# A Nanobody Against Bacterial Glutaredoxin, Variant by Variant

The target is a bacterial glutaredoxin.

Target, numbered sequentially: MKIRFYTKKGCHLCDKTERYLLYLIRNSSVEVYKTDIESDSEALDRYHDMIPVIEFPDGKILWGRITGEEIERALSSYKSISPTKDRGLPM

Starting nanobody, also numbered sequentially: QVQLQESGGGLVQAGGSLRLSCAASGGTSSIGKMAWFRQAPGKAREFAAGIRSYSGKTDYEDSVKGRFTISRDNAKNTMYLQMNSLKPEDTAVYYCAARKGGPNLGSTGPDAFAYWGKGTQVTVSS

Backbone model:
């Protein structure tokens, strides 16, 4: 499964969210494609005031203050993620 | 709250031109796309042209391509529609519309747009 993560330089909430996401998927086949919205005007059209954004293949998004629980529930709904391995530390 | 106000409508002969303006005010920083819709008498409100806030990417309904040009002045928060080679079938109420960002920004249905002006009448006589 391929997901997109939208961020920018200096976004501390984005950095924290990225760390949670990468930890949760570390033993899975999930691929994360990171986009700096300040270098992509079409990403700015969509998300300039919403970052961080996690965008799933069907277009569903999580955005803003995203919890590890929200990420886990979303990942579980796509069947490509097994939560049977170690879970996110801050939860 | 985003507020939209159209101006520049009127009566024009076939083959003529008009320029519509839509001034946006309020919380406009969240807007990802603006558009012009039109509603002819007895018909549904239909997309005519759209412009994205940051990329400037435009899209047009096929019946207006080459005749209508959408543009935006970001400093003034104003969108324009230059309408050339007008035809009687262009007669409609023209609405300015705006929407926030999101994953489906390419949608042209009226339900995708949250903010609407009151409309301005364009009448093209033969």

Every structure and every outcome below is computed, down to the verdict on binding, which rests on a predicted interface; none of it was measured.

## 1. p.Tyr54Leu

The first edit fell in CDR2 of the nanobody. In the starting design, the binder's Tyr54 lay against Leu44, Asp45 and His48 of the target, where a helix runs into a loop. Its backbone hydrogen-bonded to Asp45, and the residue made a further hydrogen bond to His48. Leucine keeps some of the bulk and greasiness but has neither the ring nor the hydroxyl.

The variant scored far below the starting design, which stayed the incumbent. The model gave no reliable placement for Leu54, so its new contacts cannot be read. A likely factor is the loss of tyrosine's polar group beside His48, which leucine cannot replace.

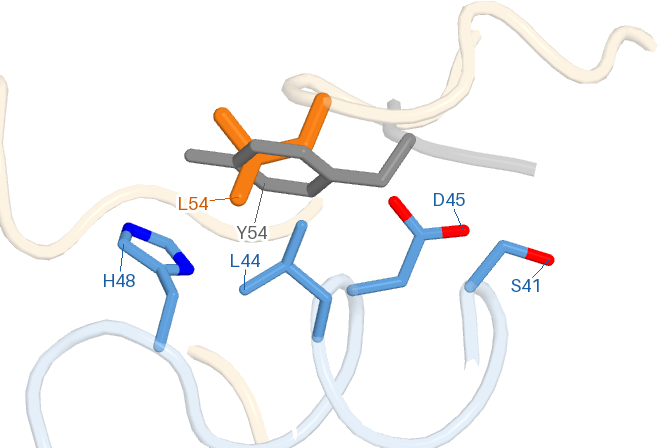
Close-up of p.Tyr54Leu, with the old side chain in gray, the new one in orange and target residues Ser41, Leu44, Asp45 and His48 in blue. Each close-up shows one of several predicted models, with close polar atoms joined by dashes; the text counts only contacts that most of the models share.

## 2. p.Gly101Phe

This edit moved to CDR3. The binder's Gly101 has no side chain and made only slight contact with the target's Asp45 and Arg46. Phenylalanine puts a large aromatic group at the same point in the loop.

The score came out far below the incumbent's, and the starting design was kept. Phe101 had no trustworthy position in the model. One plausible reading is that this loop, as it stood, had no room for so large a side chain, though without a dependable pose that remains a guess.

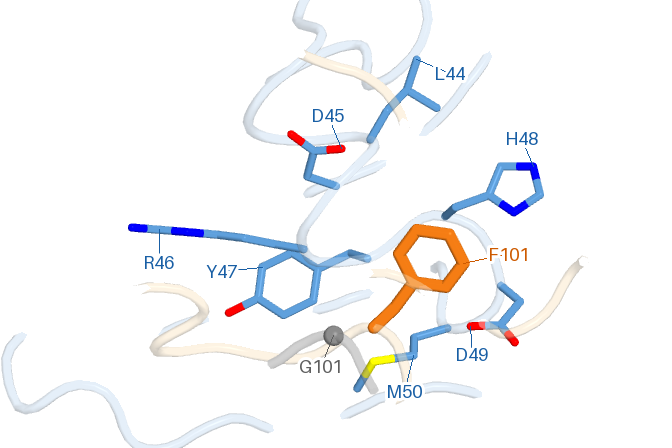
Close-up of p.Gly101Phe, with target residues Leu44, Asp45, Arg46, Tyr47, His48, Asp49 and Met50.

## 3. p.Pro103Tyr

Two positions further along CDR3, the binder's Pro103 rested on Ile61, a hydrophobic residue in a strand of the target. Tyrosine is larger, aromatic and carries a polar hydroxyl.

This variant scored below the incumbent, which did not change. In the model, Tyr103 no longer packed on Ile61 and lay against the target's Glu55 and Gly59 instead. The lower score may reflect that exchange: a compact apolar contact was given up for one with a charged residue and a glycine, neither of which offers an aromatic ring much greasy surface.

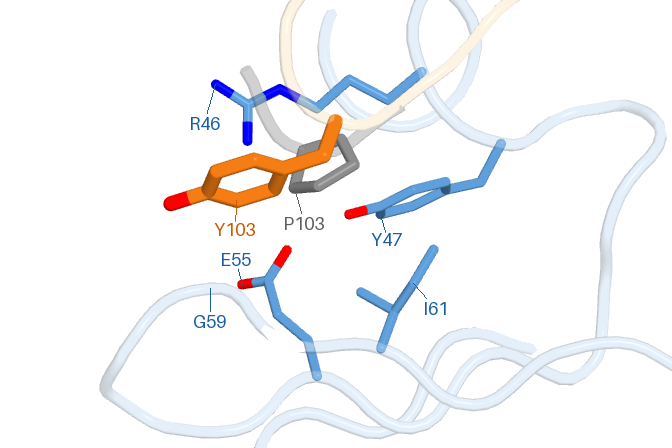
Close-up of p.Pro103Tyr, with target residues Arg46, Tyr47, Glu55, Gly59 and Ile61.

## 4. p.Arg52Phe

Back in CDR2, the binder's Arg52 packed on the target's Asp45. The two carry opposite charges, but no salt bridge was modelled between them in this design. Phenylalanine removes the positive charge and offers a flat aromatic surface.

The variant scored level with the incumbent, so arginine stayed in place. Phe52 still packed on Asp45, the same single contact as before. With no salt bridge there to lose, trading charge for an aromatic ring seems to have cost little.

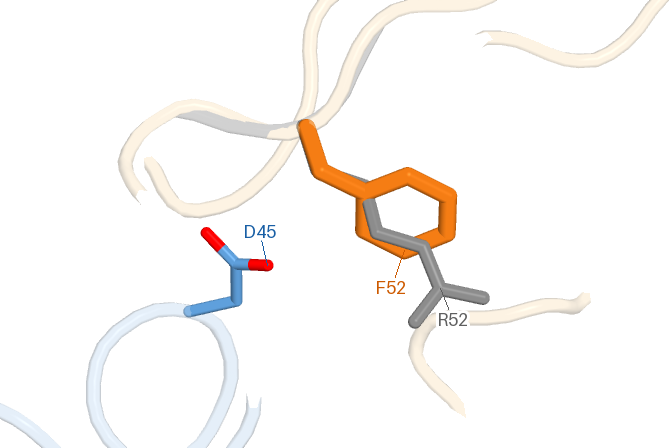
Close-up of p.Arg52Phe, with target residue Asp45.

## 5. p.Gly32Leu/p.Arg52Pro/p.Tyr54Asn

Three edits were made together. The binder's Gly32, in CDR1, just brushed the target's Asp45; Arg52 packed on that same residue; and Tyr54 held its packing on Leu44, Asp45 and His48 along with its two hydrogen bonds. The replacements were a bulky apolar residue, a rigid one and a small polar one.

The score dropped far below the incumbent's, and the starting design carried on. None of the three new residues was placed with any certainty. Asparagine is much smaller than tyrosine and has no ring to cover Leu44, which may have contributed, but the three effects cannot be separated.

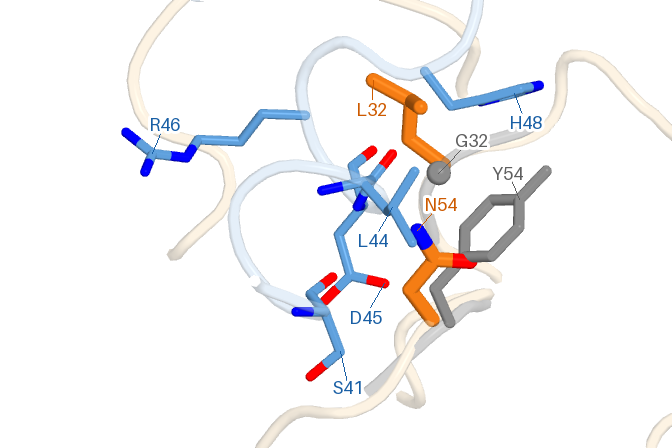
Close-up of p.Tyr54Asn and p.Gly32Leu, laid onto the earlier design's pose, with target residues Ser41, Leu44, Asp45, Arg46 and His48.

## 6. p.Tyr54Val

Here position 54 was edited alone again. Valine is smaller than the binder's tyrosine, wholly apolar and unable to make a side-chain hydrogen bond.

It scored below the incumbent, though the fall was not among the large ones, and Tyr54 was retained. Val54 still packed on the target's Leu44, Asp45 and His48 and kept the backbone hydrogen bond to Asp45, but the hydrogen bond to His48 was gone. Nearby, the binder's Ser53 lost its backbone hydrogen bond to Asp45, and Ser55 its packing on Ser41. The missing polar contact with His48 is the simplest explanation for the lower score.

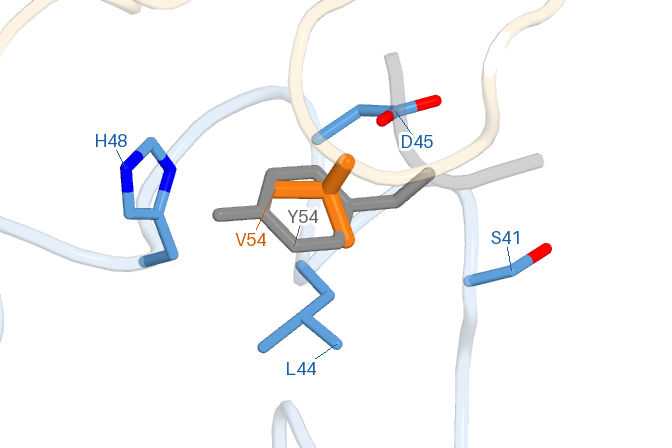
Close-up of p.Tyr54Val, with target residues Ser41, Leu44, Asp45 and His48.

## 7. p.Ser53Arg/p.Gly101Phe/p.Gly102Asn

This variant joined one CDR2 edit to two in CDR3. The binder's Ser53 made a backbone hydrogen bond to the target's Asp45. Gly101 touched Asp45 and Arg46 lightly, while Gly102 formed a backbone-to-backbone hydrogen bond with Arg46. All three replacements are larger.

The result was far below the incumbent, which again stood. No new contact could be read with confidence. Phe101 had also scored far below when tried alone on this design, so it may have weighed here too; what the other two edits did is unresolved.

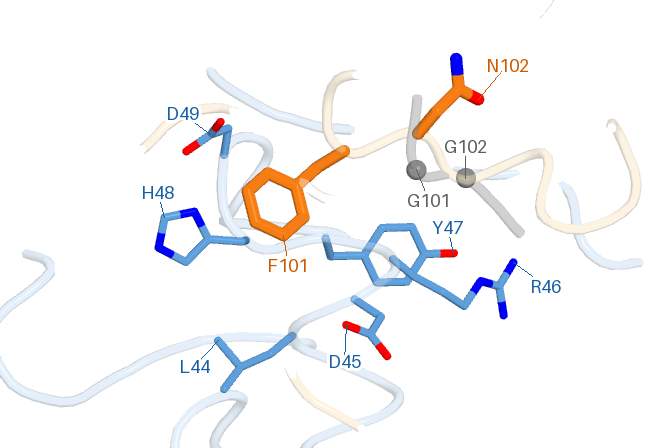
Close-up of p.Gly101Phe and p.Gly102Asn, with target residues Leu44, Asp45, Arg46, Tyr47, His48 and Asp49.

## 8. p.Leu105Ile

The binder's Leu105, late in CDR3, packed on the target's Asp45 and Arg46. Isoleucine has the same number of atoms and is just as apolar; only the branching of the side chain differs.

The variant scored above the incumbent and replaced it, so Ile105 was carried forward. The contacts do not account for the gain: Ile105 packed on Arg46 alone, and the binder's Ser53 lost its backbone hydrogen bond to Asp45. A subtle difference in how the branched side chain fits is possible, but the contact list does not show one.

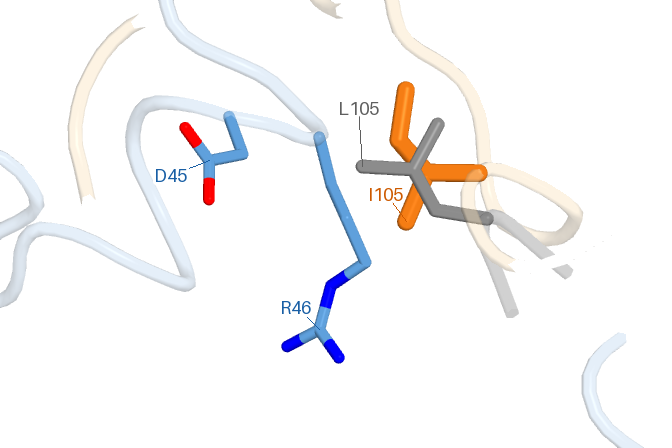
Close-up of p.Leu105Ile, with target residues Asp45 and Arg46.

## 9. p.Gly32Ala/p.Tyr54Leu/p.Gly101Phe

These three edits were built on the design carrying Ile105. The binder's Gly32 barely met the target's Asp45. Tyr54 packed on Ser41, Leu44, Asp45 and His48 and kept its hydrogen bonds to Asp45 and His48. Gly101 skimmed Asp45, Arg46 and Met50.

The combination scored above the incumbent and became the new one, with all three edits retained. Phe101 now packed across Asp45, Arg46, His48, Asp49 and Met50 of the target. Leu54 kept only Leu44 and His48, and Ala32 changed little. Elsewhere, the binder's Arg52 gained salt bridges with Glu42 and Asp45, and Pro103 a backbone hydrogen bond to Arg46. Against that, Ser29 lost its backbone hydrogen bond to His48, and Ser55 its packing on Ser41 and Glu42.

The broad aromatic contact and the new charge pairing plausibly outweighed the losses. Yet Leu54 and Phe101 had each scored far below when added singly to the starting design, so their value appears to depend on context, and no single edit can claim the gain.

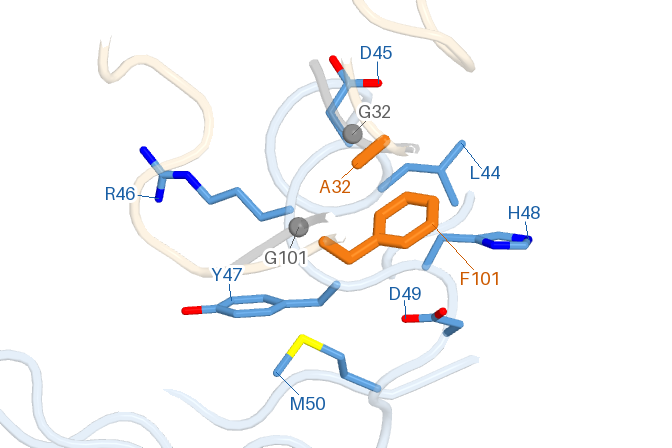
Close-up of p.Gly101Phe and p.Gly32Ala, with target residues Leu44, Asp45, Arg46, Tyr47, His48, Asp49 and Met50.

## 10. p.Leu54Ile/p.Phe101Val/p.Pro103Asn

All three edits fell on binder residues in contact with the target. Leu54 packed on Leu44 and His48, and Phe101 on the stretch from Asp45 and Arg46 to Met50. Pro103 packed on Tyr47 and Ile61 and made a backbone hydrogen bond to Arg46.

The score was far below the incumbent's, and none of the edits was kept. The new side chains had no dependable placement. Valine is too small to cover the surface that Phe101 did, and asparagine is polar where proline met Ile61; either could have hurt, but the variant does not say which.

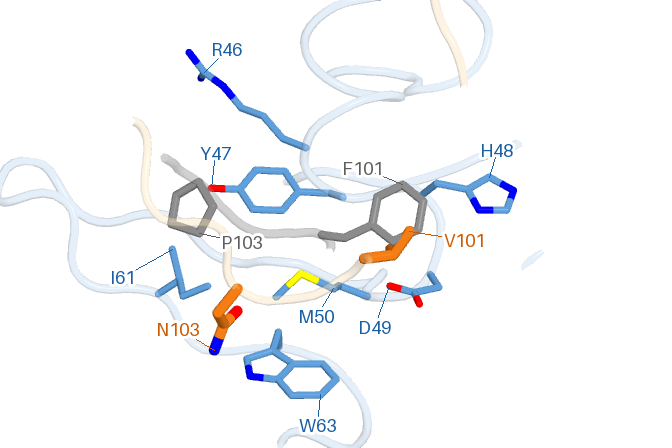
Close-up of p.Phe101Val and p.Pro103Asn, laid onto the earlier design's pose, with target residues Arg46, Tyr47, His48, Asp49, Met50, Ile61 and Trp63.

## 11. p.Gly102Arg

A single edit followed in CDR3. The binder's Gly102 bonded backbone to backbone with the target's Arg46. Arginine brings a long, positively charged side chain to a spot that had none.

This variant scored far below the incumbent, so Gly102 remained. The model did not settle on a pose for Arg102. Its bulk and its positive charge close to Arg46, which carries the same charge, both offer reasonable explanations.

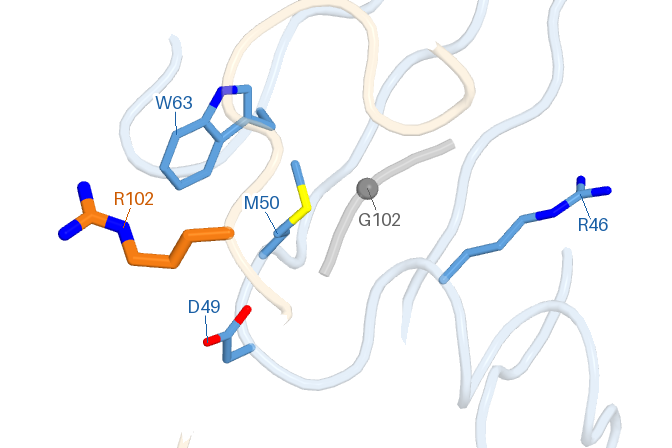
Close-up of p.Gly102Arg, laid onto the earlier design's pose, with target residues Arg46, Asp49, Met50 and Trp63.

## 12. p.Ser30Val/p.Arg52Ala/p.Pro103Asn

One edit was made in each CDR. The binder's Ser30 grazed the target's Asp49. Arg52 packed on Asp45 and held salt bridges with Glu42 and Asp45, and Pro103 contacted Arg46, Tyr47 and Ile61.

The outcome was far below the incumbent, which was kept unchanged. No contacts could be assigned to the new residues. Alanine cannot form the salt bridges Arg52 made, a likely cost, though the other two edits may share the blame.

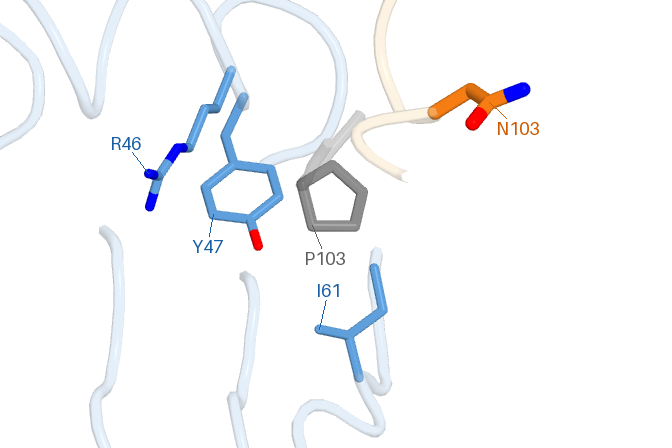
Close-up of p.Pro103Asn, laid onto the earlier design's pose, with target residues Arg46, Tyr47 and Ile61.

## 13. p.Leu54Asp/p.Ser55Pro/p.Phe101Tyr

Two neighbors in CDR2 changed along with the CDR3 aromatic. The binder's Leu54 packed on Leu44 and His48, Ser55 made two hydrogen bonds to Asp45, one of them through its backbone, and Phe101 spanned Asp45 to Met50. Tyrosine differs from phenylalanine only by a hydroxyl.

It scored far below the incumbent, and the three original residues stayed. No reliable pose emerged. Aspartate sets a negative charge where an apolar side chain had met Leu44, close to the target's own Asp45, which is a probable liability. Whether Tyr101 would be tolerated by itself is unknown.

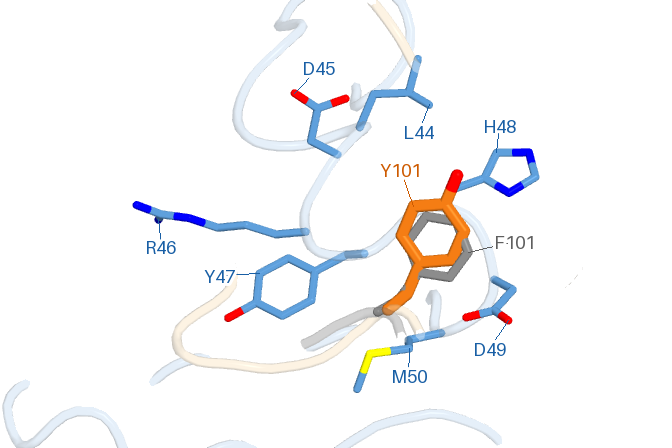
Close-up of p.Phe101Tyr, laid onto the earlier design's pose, with target residues Leu44, Asp45, Arg46, Tyr47, His48, Asp49 and Met50.

## 14. p.Leu54His/p.Ser55Tyr/p.Ile105Arg

The binder's Leu54 and Ser55 were edited again, this time with Ile105, which packed on the target's Asp45 and Arg46. The replacements were a polar ring, a bulky aromatic and a long charged chain.

Again the score landed far below the incumbent's, and nothing was carried forward. The new residues were not confidently positioned. Arg105 would bring positive charge toward Arg46, a plausible source of repulsion, but its share of the drop cannot be isolated.

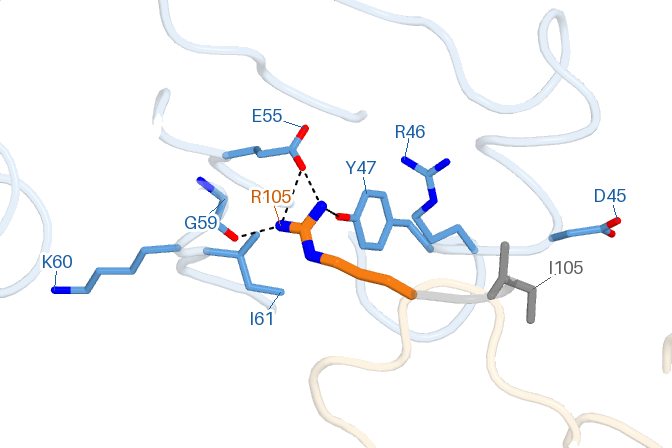
Close-up of p.Ile105Arg, with target residues Asp45, Arg46, Tyr47, Glu55, Gly59, Lys60 and Ile61.

## 15. p.Leu54His/p.Phe101Asn/p.Gly102Tyr

Histidine at position 54 was now paired with two CDR3 edits. In the incumbent, Leu54 covered the target's Leu44 and His48, Phe101 packed from Asp45 to Met50, and Gly102 shared its backbone hydrogen bond with Arg46.

The variant scored far below the incumbent, which held its place. Once more the contacts of the new residues were unreadable. Asparagine is small and polar and could not reproduce the wide aromatic contact of Phe101; that may explain part of the result, alongside the bulk added at 102.

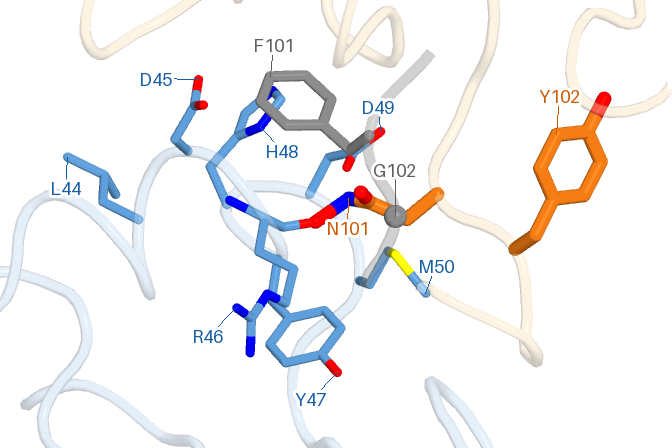
Close-up of p.Phe101Asn and p.Gly102Tyr, with target residues Leu44, Asp45, Arg46, Tyr47, His48, Asp49 and Met50.

## 16. p.Ile105Val

The last edit trimmed the binder's Ile105 by a single carbon. Valine keeps the branched, apolar character, and isoleucine had been packing on the target's Asp45 and Arg46.

The variant scored below the incumbent, so Ile105 stayed. Val105 packed on the same two residues, so the contact list does not explain the difference. Slightly less buried apolar surface is a reasonable guess.

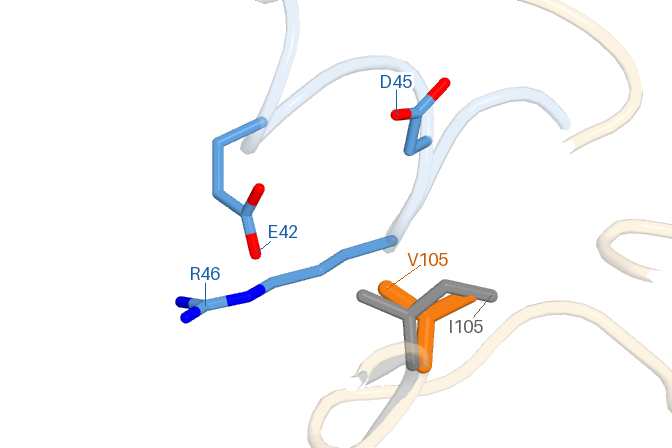
Close-up of p.Ile105Val, with target residues Glu42, Asp45 and Arg46.

## The best design

The best design overall was the variant from section 9, which combines p.Gly32Ala, p.Tyr54Leu, p.Gly101Phe and p.Leu105Ile. It scored far above the starting nanobody, with moderate confidence in its predicted interface.

Final nanobody: QVQLQESGGGLVQAGGSLRLSCAASGGTSSIAKMAWFRQAPGKAREFAAGIRSLSGKTDYEDSVKGRFTISRDNAKNTMYLQMNSLKPEDTAVYYCAARKFGPNIGSTGPDAFAYWGKGTQVTVSS

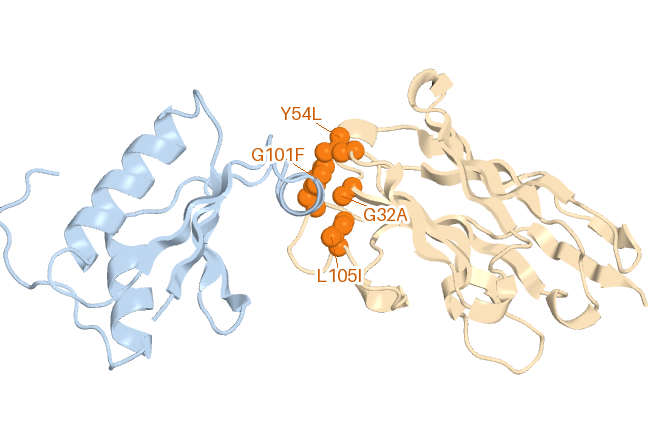
The whole final complex, with the target in pale blue, the binder in pale orange and the side chains that differ from the start as orange spheres.

## What this target wants from a binder

The predictions favor a binder that covers the end of the target's helix, from Glu42 to Tyr47, and the loop from His48 to Met50, with a smaller contact at Ile61. In the best design, CDR3 does much of this work. Position 101 suits a large aromatic, but only in the right setting: phenylalanine scored far below on the starting design and was part of the gain later. Valine, tyrosine and asparagine there appeared only in combinations that fell far below.

Position 102 favors glycine. Arginine alone was heavily penalized, and asparagine and tyrosine fared no better in company. Position 103 favors proline against Ile61; tyrosine scored below it, and asparagine featured in two poor combinations. Position 105 calls for a mid-sized apolar side chain, with isoleucine ahead of both leucine and valine in their respective backgrounds.

In CDR2, position 54 depends on its surroundings. Tyrosine beat leucine and valine in the starting design, yet leucine worked alongside Ala32, Phe101 and Ile105. Arginine at 52 can pair with the acidic Glu42 and Asp45, although phenylalanine matched it before those salt bridges appeared. Serine at 55 is worth keeping for its hydrogen bonds to Asp45, with the caution that its replacements were never tried alone.

What the predictions advise against is bulk or positive charge at 102, next to Arg46. More tentatively, they also disfavor small or polar replacements at 101 and polar ones at 103. Since single edits and combinations could disagree, an edit that fails in one background may merit another try once its neighbors have changed.